The target is 6-phosphogluconolactonase from Actinomycetota, possibly a single domain of it.

Target sequence: MSTEFAVLADGDAVAEAIAERLITALTAVQRDHPERNAQLALTGGRIATRAYQRLAVDGPGSAVDWSRVELWWGDERFVAADSEDRNDRGALESLIPALPLVEANIHRMPADDGSVDLDAAAAAYADELGDISFDICLLGMGPDGHVASVFPDHPSFQGSLAASTDVIAVRDSPKPPPLRISLTHPAINRSAAVWFTVSGADKADAVGWATSGSKNVPAGHAQGTEETLWLLDQEAAARLPG

Starting minibinder sequence: MRSSSSGLDMVRRVTSDGENGDHYTVEFETLDDPLTAEDFAAVMRLAREIFLRYGAREVTIRIEHR

A model of the two together, with the target as the first chain:
Amino acid sequence: MSTEFAVLADGDAVAEAIAERLITALTAVQRDHPERNAQLALTGGRIATRAYQRLAVDGPGSAVDWSRVELWWGDERFVAADSEDRNDRGALESLIPALPLVEANIHRMPADDGSVDLDAAAAAYADELGDISFDICLLGMGPDGHVASVFPDHPSFQGSLAASTDVIAVRDSPKPPPLRISLTHPAINRSAAVWFTVSGADKADAVGWATSGSKNVPAGHAQGTEETLWLLDQEAAARLPG
Amino acid sequence: MRSSSSGLDMVRRVTSDGENGDHYTVEFETLDDPLTAEDFAAVMRLAREIFLRYGAREVTIRIEHR
Repeated sequence: MSTEFAVLADGDAVAEAIAERLITALTAVQRDHPERNAQLALTGGRIATRAYQRLAVDGPGSAVDWSRVELWWGDERFVAADSEDRNDRGALESLIPALPLVEANIHRMPADDGSVDLDAAAAAYADELGDISFDICLLGMGPDGHVASVFPDHPSFQGSLAASTDVIAVRDSPKPPPLRISLTHPAINRSAAVWFTVSGADKADAVGWATSGSKNVPAGHAQGTEETLWLLDQEAAARLPG
Repeated sequence: MRSSSSGLDMVRRVTSDGENGDHYTVEFETLDDPLTAEDFAAVMRLAREIFLRYGAREVTIRIEHR
């Protein structure tokens, strides 16, 4: 197991690096495992959204067979499917028009349609995931060190670490909206690769906490079985000893 | 063990690659998992130095843990 930091000049460079590295990694997965689809978990956020926009530009000409890529999410806001708060919009608005993805391979987390209970929605996504392990799991990270919708100083932290299931309901989230569905640490941590996608000075303390263990935060417990990669801009990497 | 004078005696290898030789990779000797705060700060200072001195577009830091 290894930890890697890729430090780039700014957020645009991070987004470009995510897209470039995704193409390289998915190409390798498909070469090495031709009998199955590649499994990719996505994250929301501004830097990830820019990465998906770049992937939409560079992906069509790449060696990746997009019909053999399955998309999942690390977390989602439990709101109406057409809400601007949905994480899936940032990815799919760019990717669907550009790439020959197969609709059956796009695994959105359930929306709040007025009839589905939040716990039932989380359980349904866990059932859909089954025994799948991600080849690559993308994570954002908040300034508090949260990943997915697993928050420090909140029941979701212990709930995720101790989970016997891959997907949990999250209530009373410290960030709006309050209801969320999240992968758990067990589900994240069986991924071959976990990539943190982090930009901006407001993240610098949390990067230090997570990587040093100086503060117990959810990001510090997330890792891949083969690779843990931190994609940072210089602002996010700027923490210095006192 | 770490050096208090430079903070970076633990670097095993530095290489460059990429289309223009501007992607740098720094490989460290085995470090703790999680990194100490001091080691994290030293790693990030090295990355900044490579950006400033060598015109890097990307600095990749690889750490094999104990």

All structures here are models, and every binding outcome is predicted from them rather than measured.

The first step swaps T36N in a binder loop, and the design ranks about the same. T36 only grazes target S212, and with asparagine the model finds no reliable pose, so there are no new contacts to compare. The starting design remains the incumbent.

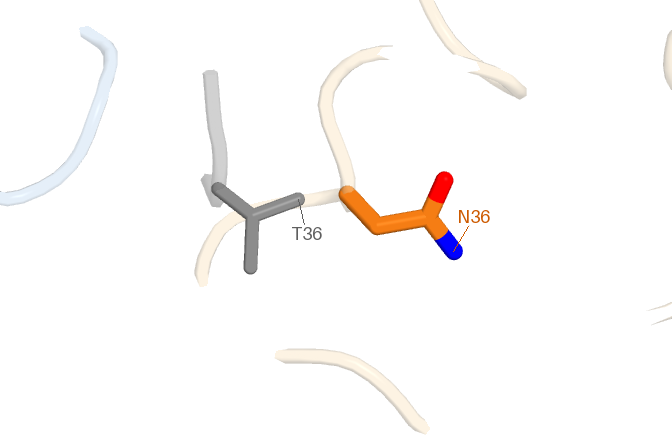
T36N with no target residue near enough to draw, in close-up colours of gray for the old side chain, orange for the new and blue for the target. Only one of the repeated predictions is pictured each time, with dashes for its possible hydrogen bonds; the discussion ignores those that don't recur across predictions.

A37L, in the binder's first helix, ranks far higher. Alanine just brushes target S212, whereas leucine rests against target G208, S212 and R239. The larger nonpolar side chain probably fills space that a methyl group leaves open. Elsewhere, binder H65 gains a backbone hydrogen bond to target M1, binder L35 lets go of target F5 and T211, and binder F40 also leaves T211. The design with L37 becomes the incumbent.

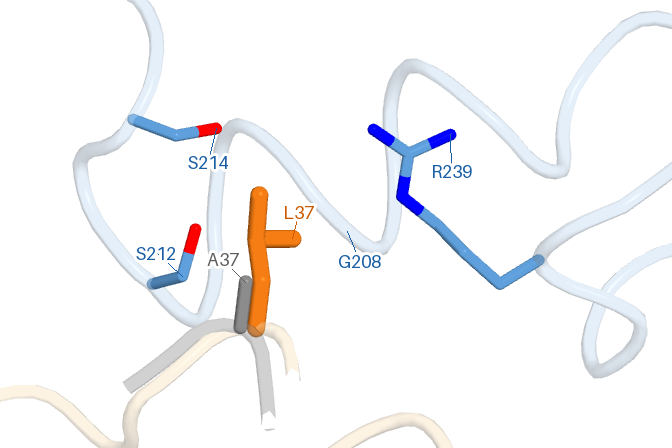
A37L beside target G208, S212, S214 and R239.

Back in the binder loop, T36H ranks far lower. Threonine has only a marginal contact with target S212, and the histidine variant cannot be placed with confidence. Asparagine was also unplaced yet cost nothing on the earlier design, so the contacts do not explain this drop. T36 stays.

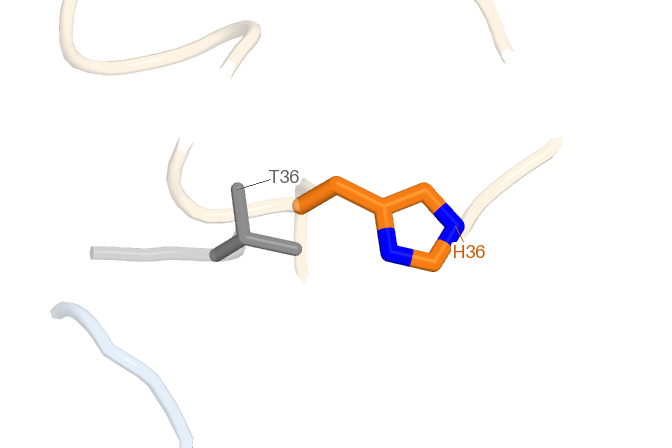
T36H, with no target residue close enough to show.

I63V, on the binder's third strand, ranks lower. Both residues form a backbone hydrogen bond with target T3 and lean on target F5, but binder H65 now loses its hydrogen bonds to target M1 and T3 and its contact with S2. Valine is a carbon shorter and may seat this end of the strand less firmly. The incumbent keeps I63.

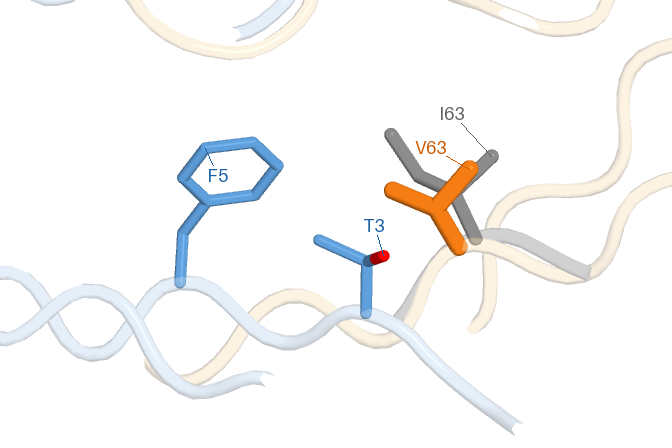
I63V next to target T3 and F5.

With E58P, near the other end of that strand, the design ranks far lower. Glutamate lies against target L8 and forms a salt bridge with target R21, while the proline variant has no dependable pose. Proline removes the charge and the backbone NH and fits poorly in most strands, any of which could account for the loss. The swap is dropped.

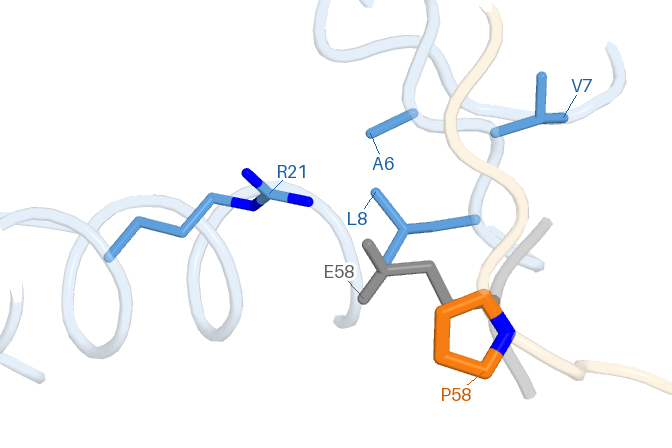
E58P laid onto the earlier design's pose, with target A6, V7, L8 and R21.

F51I, in the binder's first helix, leaves the ranking essentially unchanged. Isoleucine meets the same target residues as phenylalanine, V7, L8, A9 and Q234, which suggests that this patch needs nonpolar bulk but not necessarily a ring. Binder R48 picks up target A238 and binder E58 picks up target A6. Against that, binder T60 leaves target E4, and binder I63 and H65 lose their backbone bonds to target T3 and M1. F51 is retained.

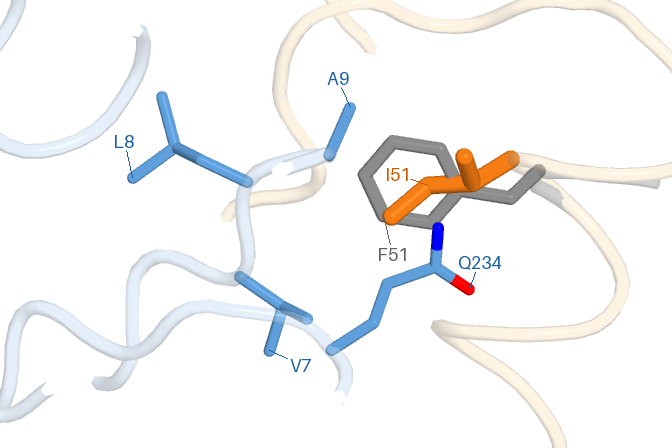
F51I among target V7, L8, A9 and Q234.

The next step, A41D in the same helix, ranks far higher. In the incumbent, alanine makes no lasting contact with the target; aspartate forms a salt bridge with target R239. Binder L37 and F40 already touch that arginine, so the carboxylate plausibly adds a matching charge to existing packing. Binder A47 loses contact with target V7, at no evident cost. The new incumbent carries both L37 and D41.

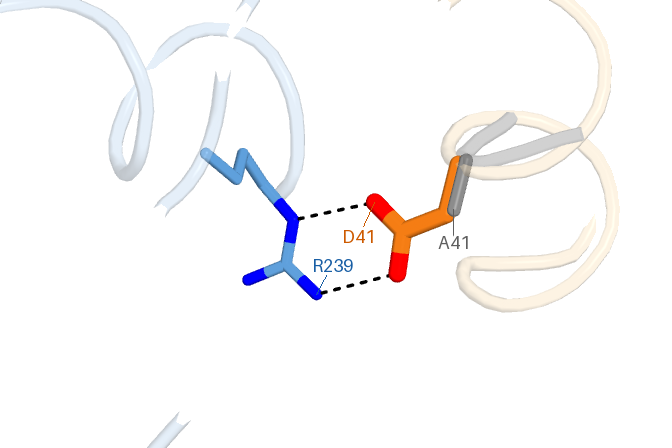
A41D with target R239.

T60I, on the binder's third strand, ranks lower. Isoleucine sits against target E4 just as threonine does, and binder M44 slips off target V7. A small polar residue may be a better neighbour for the charged glutamate than a purely nonpolar one, though the contacts give little to go on. T60 stays.

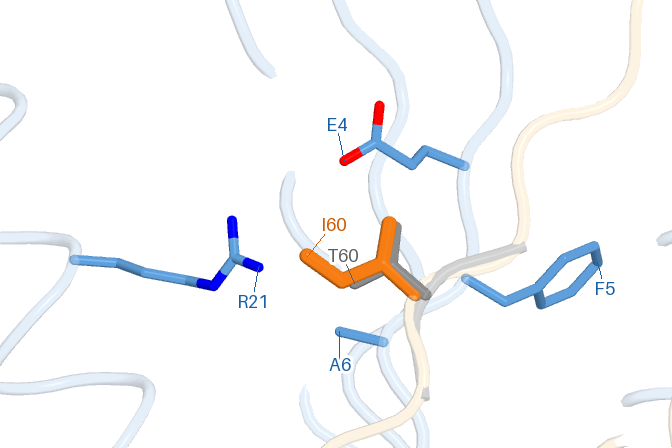
T60I near target E4, F5, A6 and R21.

At the end of that strand, H65F ranks far lower. Histidine makes a backbone hydrogen bond with target M1, touches target S2 and hydrogen-bonds to target T3. Phenylalanine lies against S2 and T3 but keeps neither bond. Its ring has no polar atoms, so it seems to offer shape where hydrogen bonding is needed. The incumbent is unchanged.

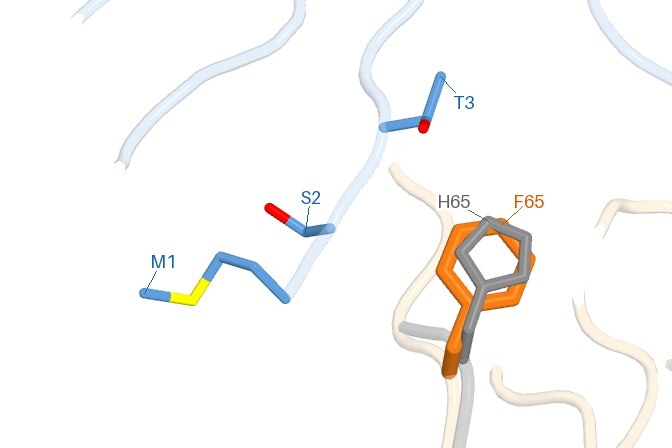
H65F alongside target M1, S2 and T3.

E64L, one position earlier in the binder, ranks level with the incumbent. Glutamate skims target M1 and S2, and leucine skims only M1. Neither engages the target much, which is probably why losing the charge makes so little difference. E64 is kept.

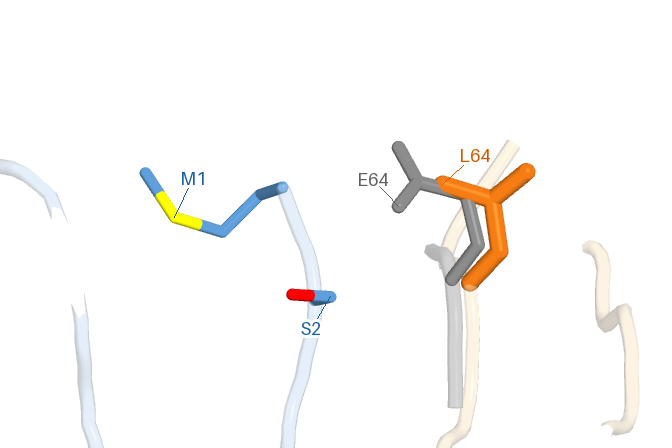
E64L by target M1 and S2.

Returning to the binder helix, F51Y ranks far lower. Phenylalanine reaches target V7, L8, A9 and Q234, but tyrosine holds on to Q234 alone. Since nonpolar isoleucine covered the whole patch, the likely trouble is the added hydroxyl, which lengthens the side chain and is costly to bury without a partner. The swap is discarded.

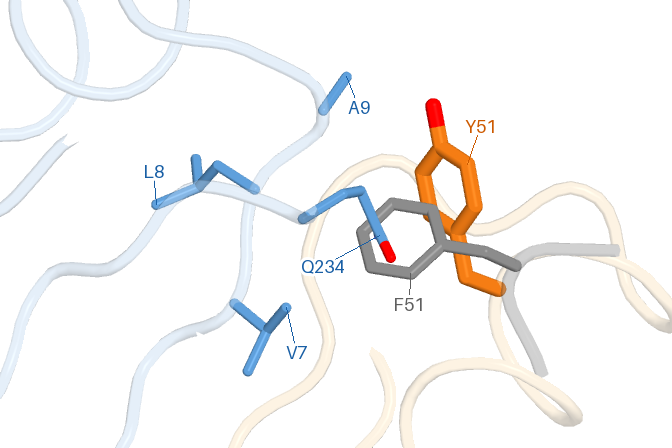
F51Y with target V7, L8, A9 and Q234.

E64M makes no real difference to the ranking. Methionine settles against target S2, where the binder's glutamate only brushes M1 and S2. Taken with the leucine result, this suggests a peripheral position at which extra nonpolar contact earns little. The incumbent stands.

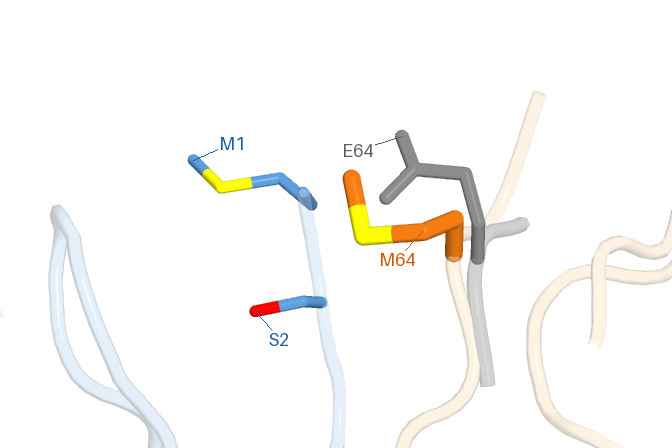
E64M beside target M1 and S2.

P34Y, in the loop before the binder's first helix, ranks lower. Proline touches target S212, and tyrosine extends to G213 as well. However, binder L37 loses its contact with target R239, and binder R62 no longer lies against target E4. The bulkier residue, or a looser loop without proline, may disturb more useful contacts than it adds. P34 stays.

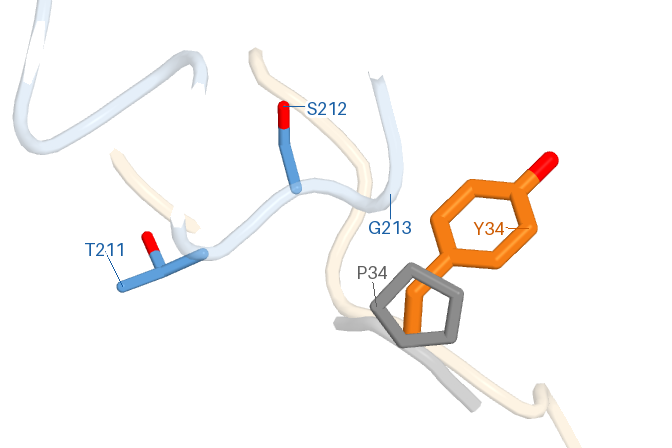
P34Y near target T211, S212 and G213.

With L37I, the design ranks about the same. The binder's isoleucine meets target G208, S212 and R239, as leucine does, although binder M44 loses target V7. Set against the earlier gain over alanine, this implies that nonpolar size matters more here than where the side chain branches. L37 is carried forward.

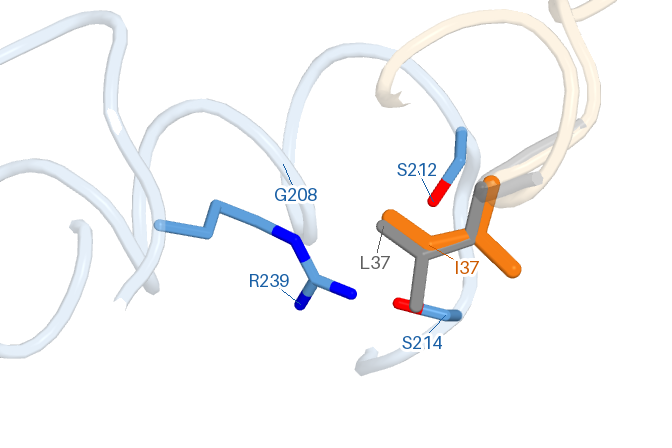
L37I against target G208, S212, S214 and R239.

F40W, a turn further along the binder helix, ranks far lower. Phenylalanine nestles among target F5, V207, G208 and R239. Tryptophan keeps F5 and V207 and reaches target L232, but gives up G208 and R239. Binder M44 also comes off target F5, and binder I63 and H65 lose their backbone bonds to target T3 and M1. The larger ring appears too big for the site and may push neighbouring parts of the binder away. F40 remains.

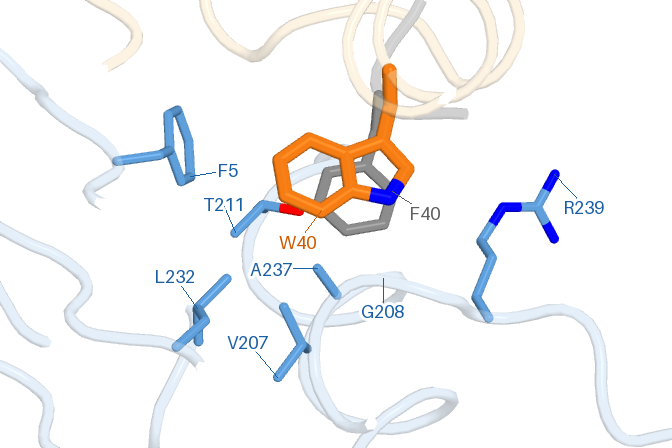
F40W among target F5, V207, G208, T211, L232, A237 and R239.

I61H, in the middle of the binder's third strand, ranks far lower. Isoleucine both forms a backbone hydrogen bond with target F5 and presses against it; with histidine, no trustworthy pose emerges. A polar ring is presumably a poor substitute for a nonpolar, strand-favoring residue beside that phenylalanine. The incumbent keeps I61.

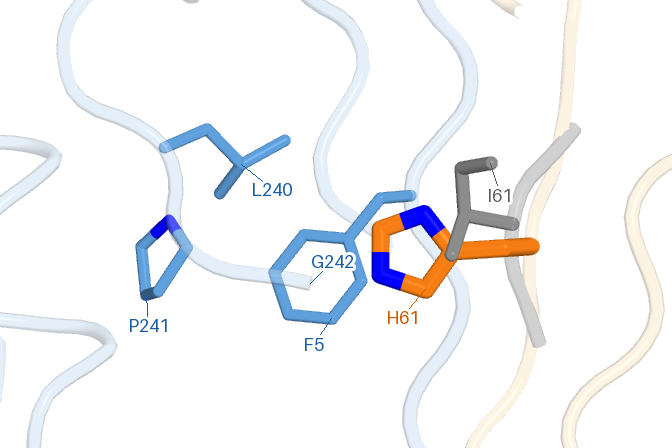
I61H with target F5, L240, P241 and G242.

The design with H65M ranks far lower. Methionine preserves the binder's backbone bond to target M1 but loses histidine's contact with target S2 and its hydrogen bond to target T3. Phenylalanine lacked the T3 bond too, so that bond is the most likely reason histidine is preferred over both. H65 stays.

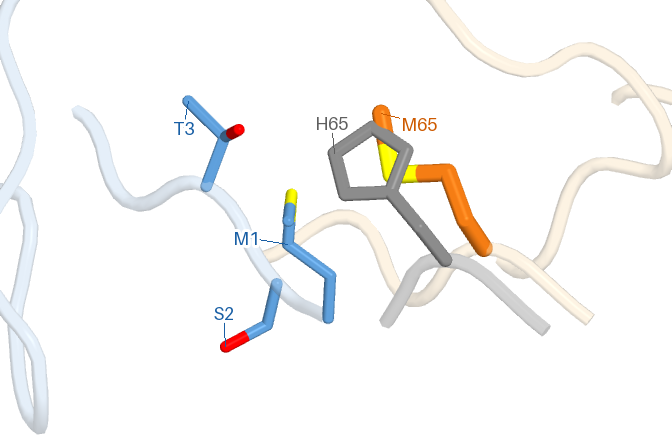
H65M next to target M1, S2 and T3.

A47P, within the binder's first helix, ranks far lower. Alanine is at the margin of contact with target V7, and proline meets it more fully. Binder L37 gains target S214, while binder M44 loses V7. Proline cannot donate the backbone hydrogen bond that a helix needs, so distortion of the helix probably outweighs the added contact. The swap is not kept.

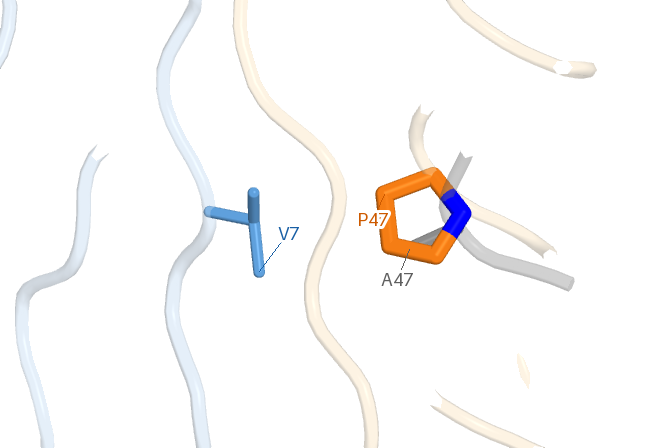
A47P beside target V7.

The best design overall is the incumbent carrying A37L and A41D. It ranks far higher than the start, and its interface is predicted with confidence.

Final sequence: MRSSSSGLDMVRRVTSDGENGDHYTVEFETLDDPLTLEDFDAVMRLAREIFLRYGAREVTIRIEHR

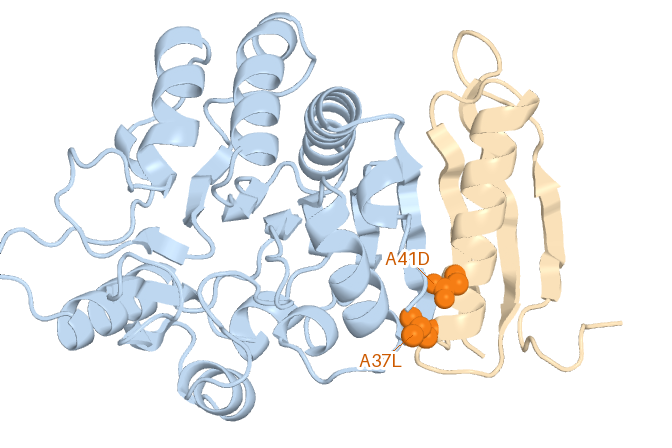
The whole final complex, with the target in pale blue, the binder in pale orange and the side chains that differ from the start as orange spheres.

For this target, the predictions favor a binder that pairs one strand with the target's N-terminal strand and lays a helix alongside. Binder V59, I61, I63 and H65 make the backbone hydrogen bonds, to target V7, F5, T3 and M1 respectively. Isoleucine is preferred at binder positions 61 and 63, against target F5, and histidine at 65, where it hydrogen-bonds to target T3. Binder E58 and R62 supply charges opposite to target R21 and E4, and threonine does better than isoleucine at 60. Position 64 accepts glutamate, leucine or methionine.

On the binder helix, the predictions favor leucine or isoleucine at 37, against target G208, S212 and R239, and aspartate at 41 to pair with R239. These are the positions where the gains arise. Phenylalanine suits 40, between target F5 and V207, while binder M44, never varied, covers target F5, V7 and A237. Position 51 takes phenylalanine or isoleucine against target V7, L8, A9 and Q234.

The models disfavor proline at binder positions 47 and 58, a larger ring at 40, a polar ring at 51 or 61, a shorter side chain at 63 and nonpolar replacements at 65. In the binder loop, they disfavor tyrosine at 34 and histidine at 36. Reaching a new target residue is not enough for better predicted binding: the swaps that help replace a little-used alanine with a side chain whose size or charge suits the surface facing it.